# Side-chain swaps in a nanobody designed against a bacterial UPF0033 domain

The target was a bacterial UPF0033 domain-containing protein.

Target sequence: MSDITPDLELDLRGLLCPMPMVKVSQNISSVPVGGVIRAIATDAGAMADIPAWAKSTGNELLQAEQVDSEYVFLVKRVK

Starting nanobody, numbered sequentially along the chain: QVQLQESGGGLVQAGGSLRLSCAASAAISSFDFIGWYRQAPGKERAAAAAAIFGGETFAADSVKGRFTISRDNAKNTVYLQMNSLKPEDTAVYYCAAVLDLGPNNLYWGQGTQVTVSS

Co-folded model of the target and the binder:
Amino acid sequence: MSDITPDLELDLRGLLCPMPMVKVSQNISSVPVGGVIRAIATDAGAMADIPAWAKSTGNELLQAEQVDSEYVFLVKRVK
Amino acid sequence: QVQLQESGGGLVQAGGSLRLSCAASAAISSFDFIGWYRQAPGKERAAAAAAIFGGETFAADSVKGRFTISRDNAKNTVYLQMNSLKPEDTAVYYCAAVLDLGPNNLYWGQGTQVTVSS
């Protein structure tokens, strides 16, 4: 994975679904078009919710990975 | 405080259809998110099935093409039309809603059982 510096980092640990997806959606407009949000969640449901949200809204999921008990997402604002 | 009430669950044979309803005590046009989560037997957590989010609809890949979410703002009700049901769709279905971006704005219904027999 290339090094990507996020424009915004979101700590979503401890939040239960749908809240991680909702928080990403809330914040995507606060980065510029082409900007990147890095989000960390602990609810495994985020691995389904956030990718589906990105596909549905036309934003780009650059990364979705599990590291131990955490789930890390890089999402690029497309529009 | 928002209350959500699900209805329409039941027992159905594979290939059949059901429509779930979620009646809200507040105007659903004001929700940032409203949708359906389901918890299958033996699973530790519910997973999203379909939702309305930012004015757009979303459906999990496992139900895409079979489930359709819709809303009737005049009745403050969200519907989940479930077609071509499979035994793996068996679950308790919960309505969930997020009113706005503030804290303590996540609301859940009590759930309605859907059982699909082979």

All structures and binding effects were computed rather than measured, and may be mistaken.

## 1. L101T

The first variant carried L101T in CDR3, where the leucine had rested against Q26 of the target. The swap was predicted to leave an equally good binder, and the starting design remained the running best.

The smaller, more polar threonine made no stable contact. Elsewhere, binder W108 came to lie against target P18, while a salt bridge between binder R45 and target D43 was among the contacts lost. The leucine's contact appeared dispensable, although these rearrangements may have masked a cost.

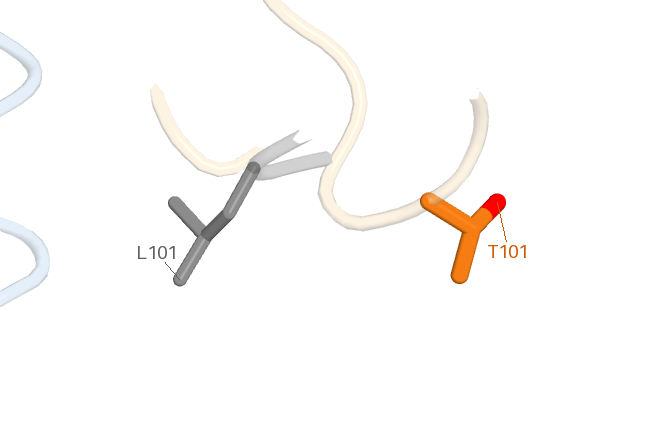
L101T, with the old binder superimposed on the new pose and no target residue near enough to draw; in close-ups the old side chain is gray, the new one orange and target residues blue. Dashes in these pictures mark polar contacts in a single prediction; the text follows the consensus of the predictions, so the two can differ.

## 2. F58K

F58K replaced a CDR2 phenylalanine that had packed against A52, in a target helix. The binder with this swap was expected to bind less avidly than the running best, and it was set aside.

The lysine variant could not be placed reliably on the target. A flexible, charged side chain was plausibly a poor substitute for a ring lying on an alanine methyl group.

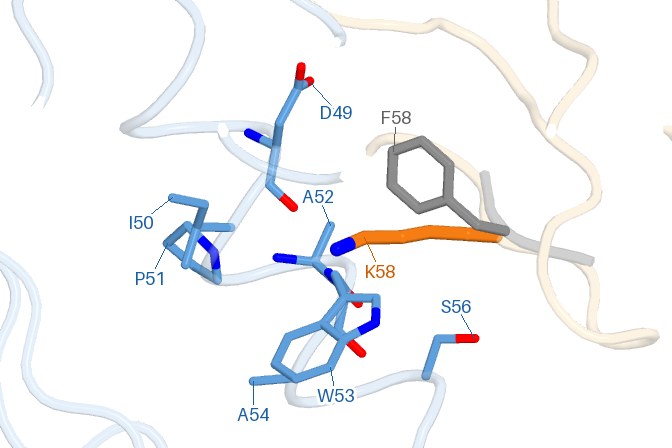
F58K superimposed on the earlier design's pose, with target residues including A52, W53 and S56.

## 3. F53W, E56N and L106F

This variant combined F53W and E56N in CDR2 with L106F in CDR3. Binder F53 had covered target M21, S25 and W53, binder E56 had grazed target T57, and binder L106 had lain against target P18 and M19. Once these swaps were introduced, the predicted interaction weakened, and none was kept.

No dependable pose emerged. The larger aromatic side chains may have crowded the interface, but their effects could not be separated from each other or from the loss of the glutamate.

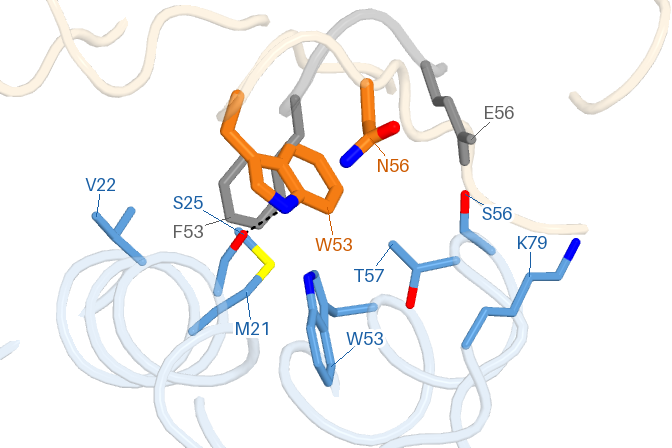
F53W and E56N, with target residues including M21, S25, W53 and T57.

## 4. F58I

F58I put a branched aliphatic side chain in place of the ring that met target A52. Carrying this swap, the binder was essentially unchanged in predicted binding, so the running best stood.

The isoleucine only brushed target M21, A52, W53 and S56. Its tolerance, set against the result for lysine, suggested that a nonpolar side chain could stand in for the ring in this background.

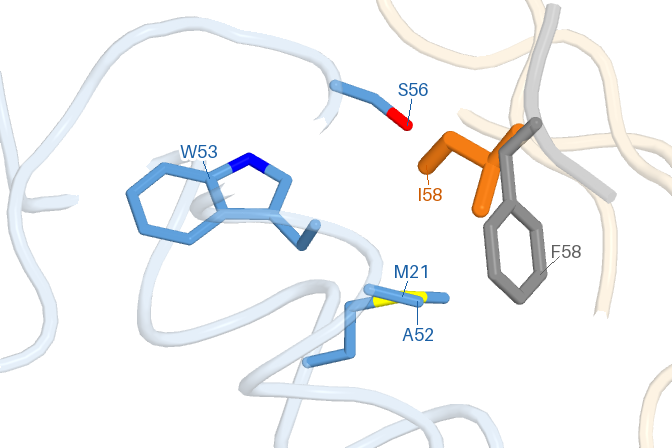
F58I, with target M21, A52, W53 and S56.

## 5. F33V

F33V shortened a CDR1 residue that had packed against target P18, M21 and V22. The computed outcome was a binder likely looser than the running best, and the phenylalanine was retained.

The model gave no trustworthy arrangement of the complex. Valine, though hydrophobic, was probably too short to span this nonpolar patch, where a target loop runs into a helix.

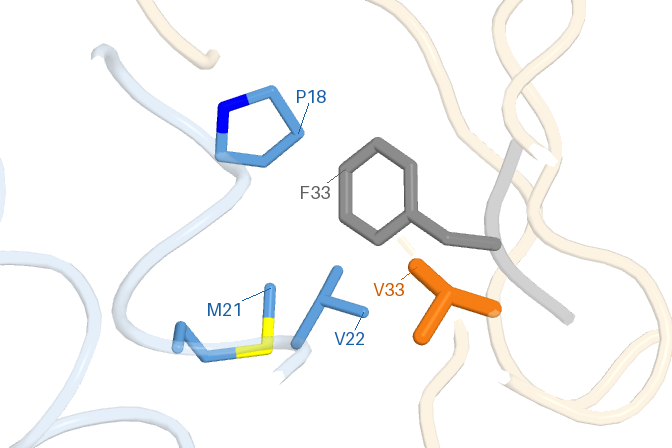
F33V, with target P18, M21 and V22.

## 6. F53Y, T57F and L101Y

F53Y and T57F in CDR2 were combined with L101Y in CDR3. Binder F53 had lain on target M21, S25 and W53, binder T57 had formed a backbone hydrogen bond to target S56, and binder L101 had met target Q26. The variant was predicted to bind about as tightly as the running best and was not adopted.

Neither tyrosine held a lasting contact, and the new phenylalanine merely skimmed target S56. Binder W108 again settled on target P18. The contacts did not clearly explain why so much lost packing cost so little.

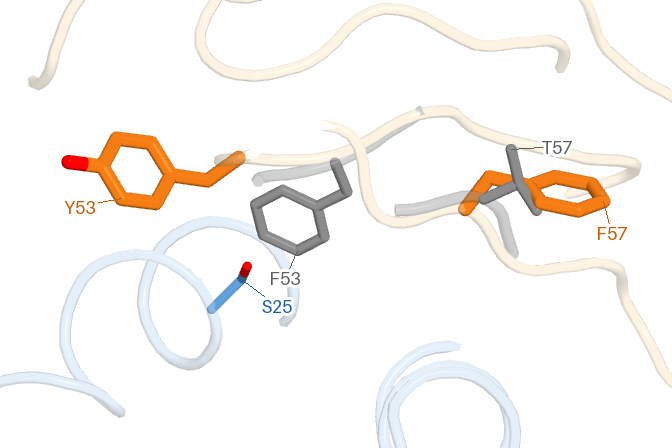
F53Y and T57F, with the old binder superimposed on the new pose and target S25 drawn.

## 7. L106G

L106G removed a CDR3 side chain that had rested on target P18 and M19. The swap left a stronger binder in the prediction, and this variant became the running best.

The glycine scarcely reached target M19, but other binder residues moved in. V98 packed against target P18, N104 met target L15, and the backbone of A59 hydrogen-bonded to target S56. Binder Y37 lost its contact with target C17, and the R45 salt bridge was absent. Removing the leucine may have given CDR3 the room or flexibility to seat itself better.

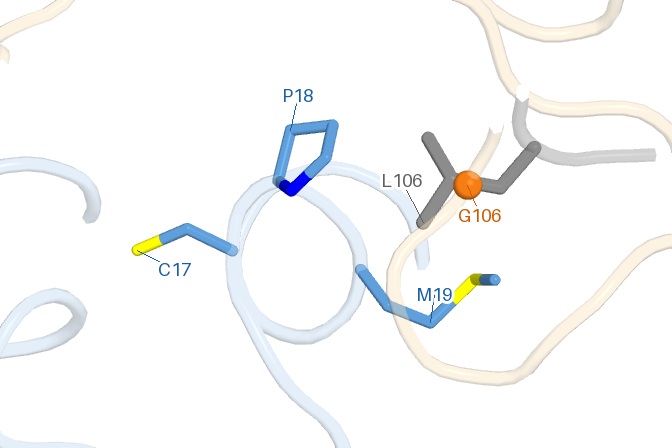
L106G, with target C17, P18 and M19.

## 8. F58L

F58L was made in the new running best, where the CDR2 ring packed against target A52, W53 and S56. The binder with this swap was expected to bind far less avidly, and the variant was discarded.

No reliable pose was obtained. Isoleucine had been tolerated here in the starting design, so loss of the ring was an incomplete explanation. Side-chain shape or the changed background may have mattered.

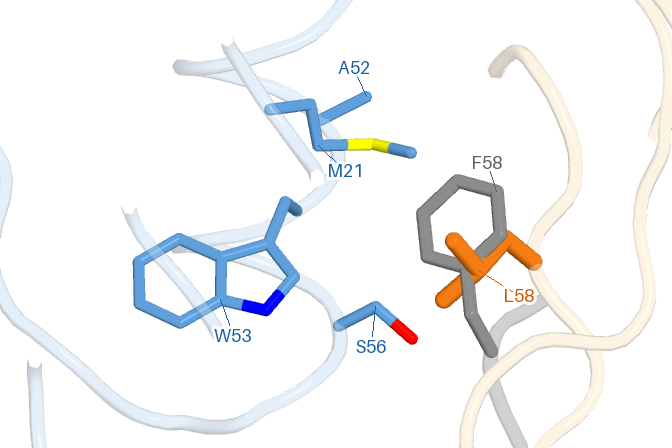
F58L, with target M21, A52, W53 and S56.

## 9. I52F, F58L and L101V

This variant joined I52F and F58L in CDR2 with L101V in CDR3. Binder I52 and L101 had no persistent contacts in the running best, while F58 lay on target A52, W53 and S56. Once the swaps were introduced, the modelled interaction strengthened, and all three were carried forward.

Binder F52 took over target M21, S25 and W53 from its neighbor F53. Binder L58 kept the partners of the ring it replaced, and V101 stayed out of contact. Binder Y37 also regained target C17, and binder E56 packed against target T57.

Since F58L alone had fared so poorly, its effect evidently depended on the accompanying swaps. The new ring at position 52 may have supplied an anchor that made leucine acceptable, although this variant could not apportion the gain.

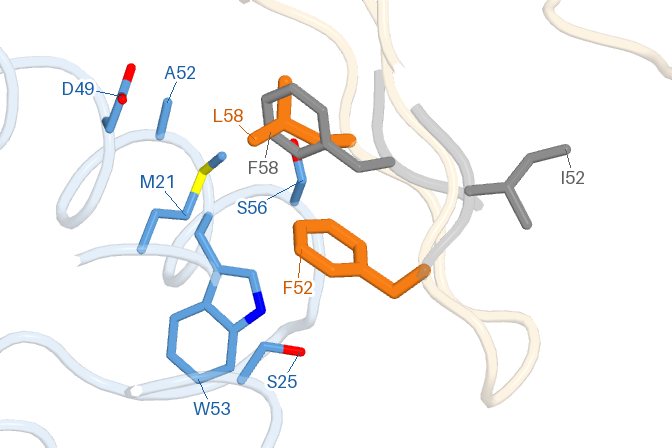
F58L and I52F, with target residues including M21, S25, A52, W53 and S56.

## 10. G54N

G54N added a polar side chain at a CDR2 position with no stable target contact. Carrying it, the binder was improved in predicted binding and became the running best.

The asparagine made no lasting contact either, but the adjacent binder F53 now packed against target Q26. The benefit was probably indirect, perhaps arising because replacing glycine restricted the shapes open to the loop.

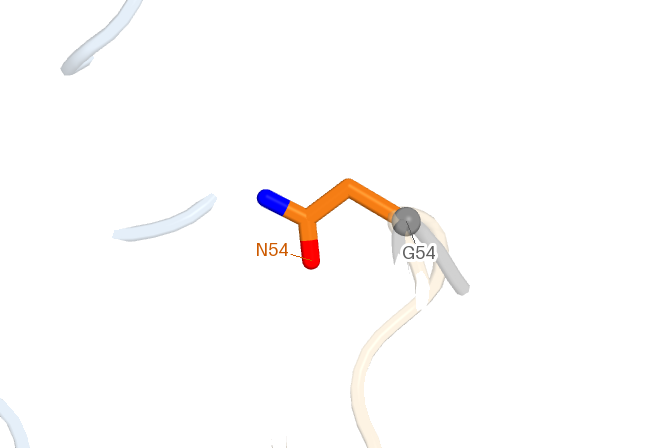
G54N, with no target residue near enough to draw.

## 11. F53G

F53G removed the CDR2 ring that now rested on target Q26. The computed outcome was a binder likely tighter than the running best, and the swap was kept.

The glycine had no steady partner. Binder F52, however, extended its packing to target V22, and binder N54 formed hydrogen bonds to target S25, including its backbone. In CDR3, V98 lost target V22, and N104 lost its hydrogen bonds to the backbone of target G14 and L16. With F52 covering the hydrophobic patch, the neighboring ring had perhaps become an obstacle to a closer approach by CDR2.

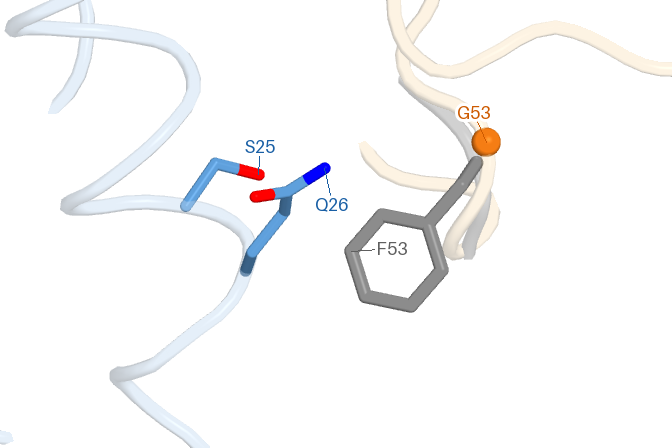
F53G, with target S25 and Q26.

## 12. F52Y

F52Y added a hydroxyl group to the CDR2 ring that lay against target M21, V22, S25 and W53. This variant was predicted to bind far more loosely than the running best and was dropped.

The tyrosine kept target S25 and W53 but lost M21 and V22, and binder N54 and E56 no longer hydrogen-bonded to target S25. The CDR3 contacts lost with F53G returned, evidently without compensating. A hydroxyl is costly to bury among nonpolar side chains, and it probably displaced the ring and the loop with it.

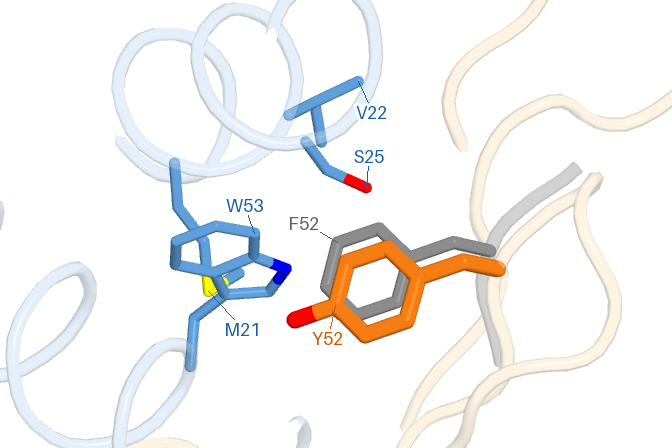
F52Y, with target M21, V22, S25 and W53.

## 13. V98I

V98I lengthened a CDR3 side chain that packed against target P18 and M19. The swap was predicted to leave an equally good binder, so the running best kept its valine.

The isoleucine preserved those contacts and also reached target V22. There seemed to be room for the extra carbon but little to gain, possibly because binder F33 and F52 already covered that target valine.

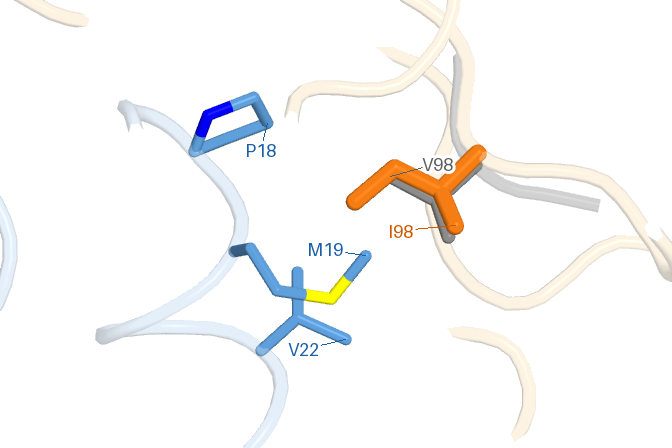
V98I, with target P18, M19 and V22.

## 14. F52L

F52L substituted an aliphatic side chain for the ring spanning target M21, V22, S25 and W53. The binder with this swap was expected to bind far less avidly than the running best, and it was not retained.

The leucine made only glancing contact with target M21, S25 and W53. Binder N54 lost its hydrogen bond to the backbone of target S25, and binder E56 lost its bond to S25 and its packing on target W53. Hydrophobicity alone thus seemed insufficient, and the broad, flat ring probably also positioned the polar residues nearby.

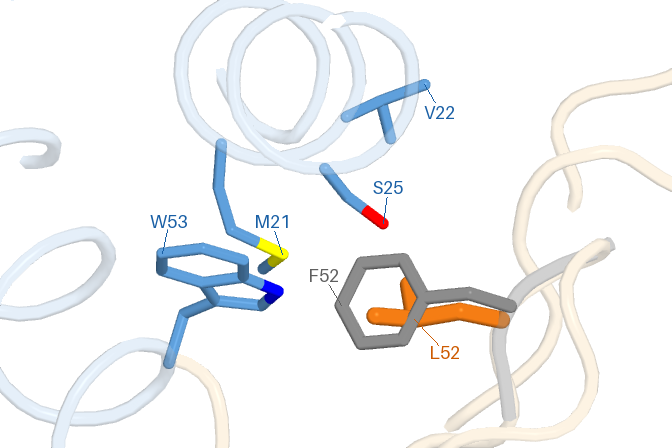
F52L, with target M21, V22, S25 and W53.

## 15. F52L, G53F and L58F

F52L, G53F and L58F were made together in CDR2. Binder F52 had covered target M21, V22, S25 and W53, G53 had no stable contact, and L58 had packed on target A52, W53 and S56. Once these swaps were introduced, the predicted interaction weakened greatly, and the running best stood.

Binder L52 kept only target S25. The restored F53 lay on target S25 and Q26, and F58 on target M21, W53 and S56. The hydrogen bonds from binder N54 and E56 to target S25 disappeared. As F52L alone had been very costly, the likeliest reading was that rings at nearby positions could not make up for it.

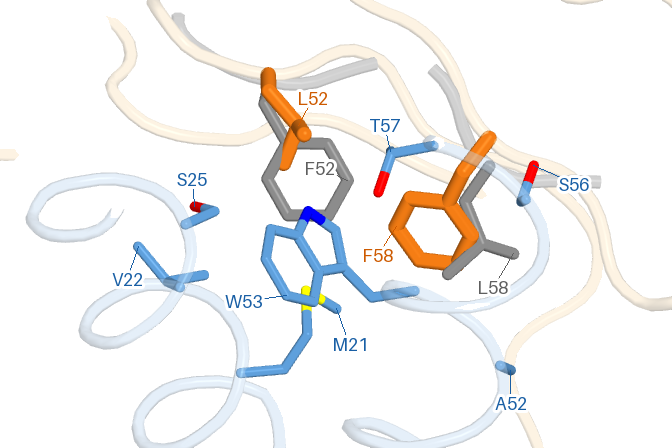
L58F and F52L, with target residues including M21, S25, A52, W53 and S56.

## 16. F52I, G53F and V98F

F52I and G53F returned two CDR2 positions to their starting residues, and V98F enlarged a CDR3 side chain. Binder F52 had packed against target M21, V22, S25 and W53, G53 had been out of contact, and V98 had met target P18 and M19. Carrying these swaps, the binder was severely impaired in predicted binding, and they were not adopted.

The pose shifted. Binder I52 had no lasting contact, and F53 took over its predecessor's target patch, while F98 kept only target M19. Binder N54 lost its bond to the backbone of target S25, and binder E56 its bonds to target S25 and W53. Covering the patch from position 53 was apparently less compatible with these hydrogen bonds, though the bulk of F98 may also have contributed.

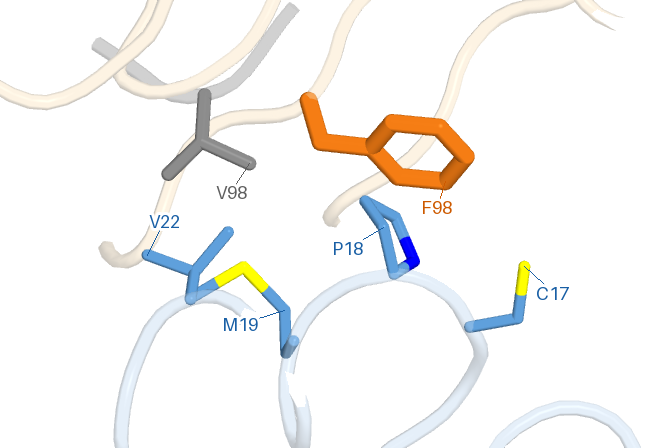
V98F, with target C17, P18, M19 and V22.

## The final design and the preferences of the target

The best design overall was variant 11, which carried I52F, F53G, G54N, F58L, L101V and L106G. It was predicted to bind far better than the starting nanobody, and its interface was modelled with confidence.

Final sequence: QVQLQESGGGLVQAGGSLRLSCAASAAISSFDFIGWYRQAPGKERAAAAAAFGNGETLAADSVKGRFTISRDNAKNTVYLQMNSLKPEDTAVYYCAAVLDVGPNNGYWGQGTQVTVSS

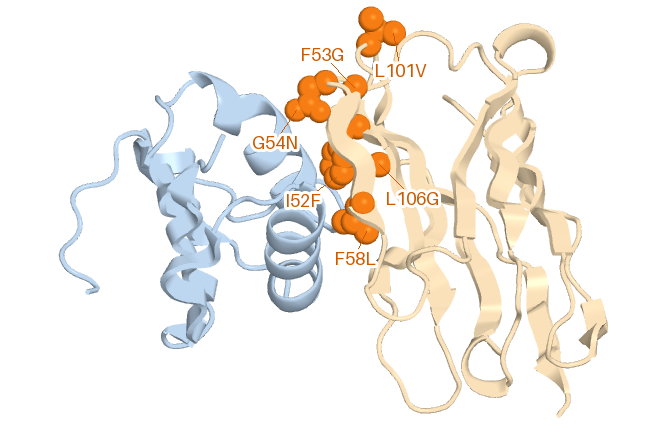
The whole final complex, with the target in pale blue, the binder in pale orange and side chains that differ from the start as orange spheres.

The predictions favored a binder that covered the target's hydrophobic surface with phenylalanines at positions 33 and 52. The first lay on target P18, M21 and V22, and the second on target M21, V22, S25 and W53. Beside them, valine or isoleucine at binder position 98 suited target P18 and M19. Position 58 favored a nonpolar side chain against target A52, W53 and S56, although leucine served only in designs that also had I52F and L101V.

Polar contacts surrounded this core. Binder N54 and E56 hydrogen-bonded to target S25, with E56 also bonding to target W53, and the backbone of binder A59 bonded to target S56. Binder D32 bonded to target Q26, and D61 formed a salt bridge with target K55. From the framework, Y37 and W108 packed on target C17 and P18, and Y37 bonded to target D49. Most of these residues were never swapped alone, so their individual worth remained uncertain.

The predictions also favored glycine at binder position 106 and, once F52 and N54 were present, at position 53, while position 101 appeared to need no particular contact. They argued against shrinking F33 to valine, placing lysine at position 58 and, most strongly, exchanging F52 for either tyrosine or leucine.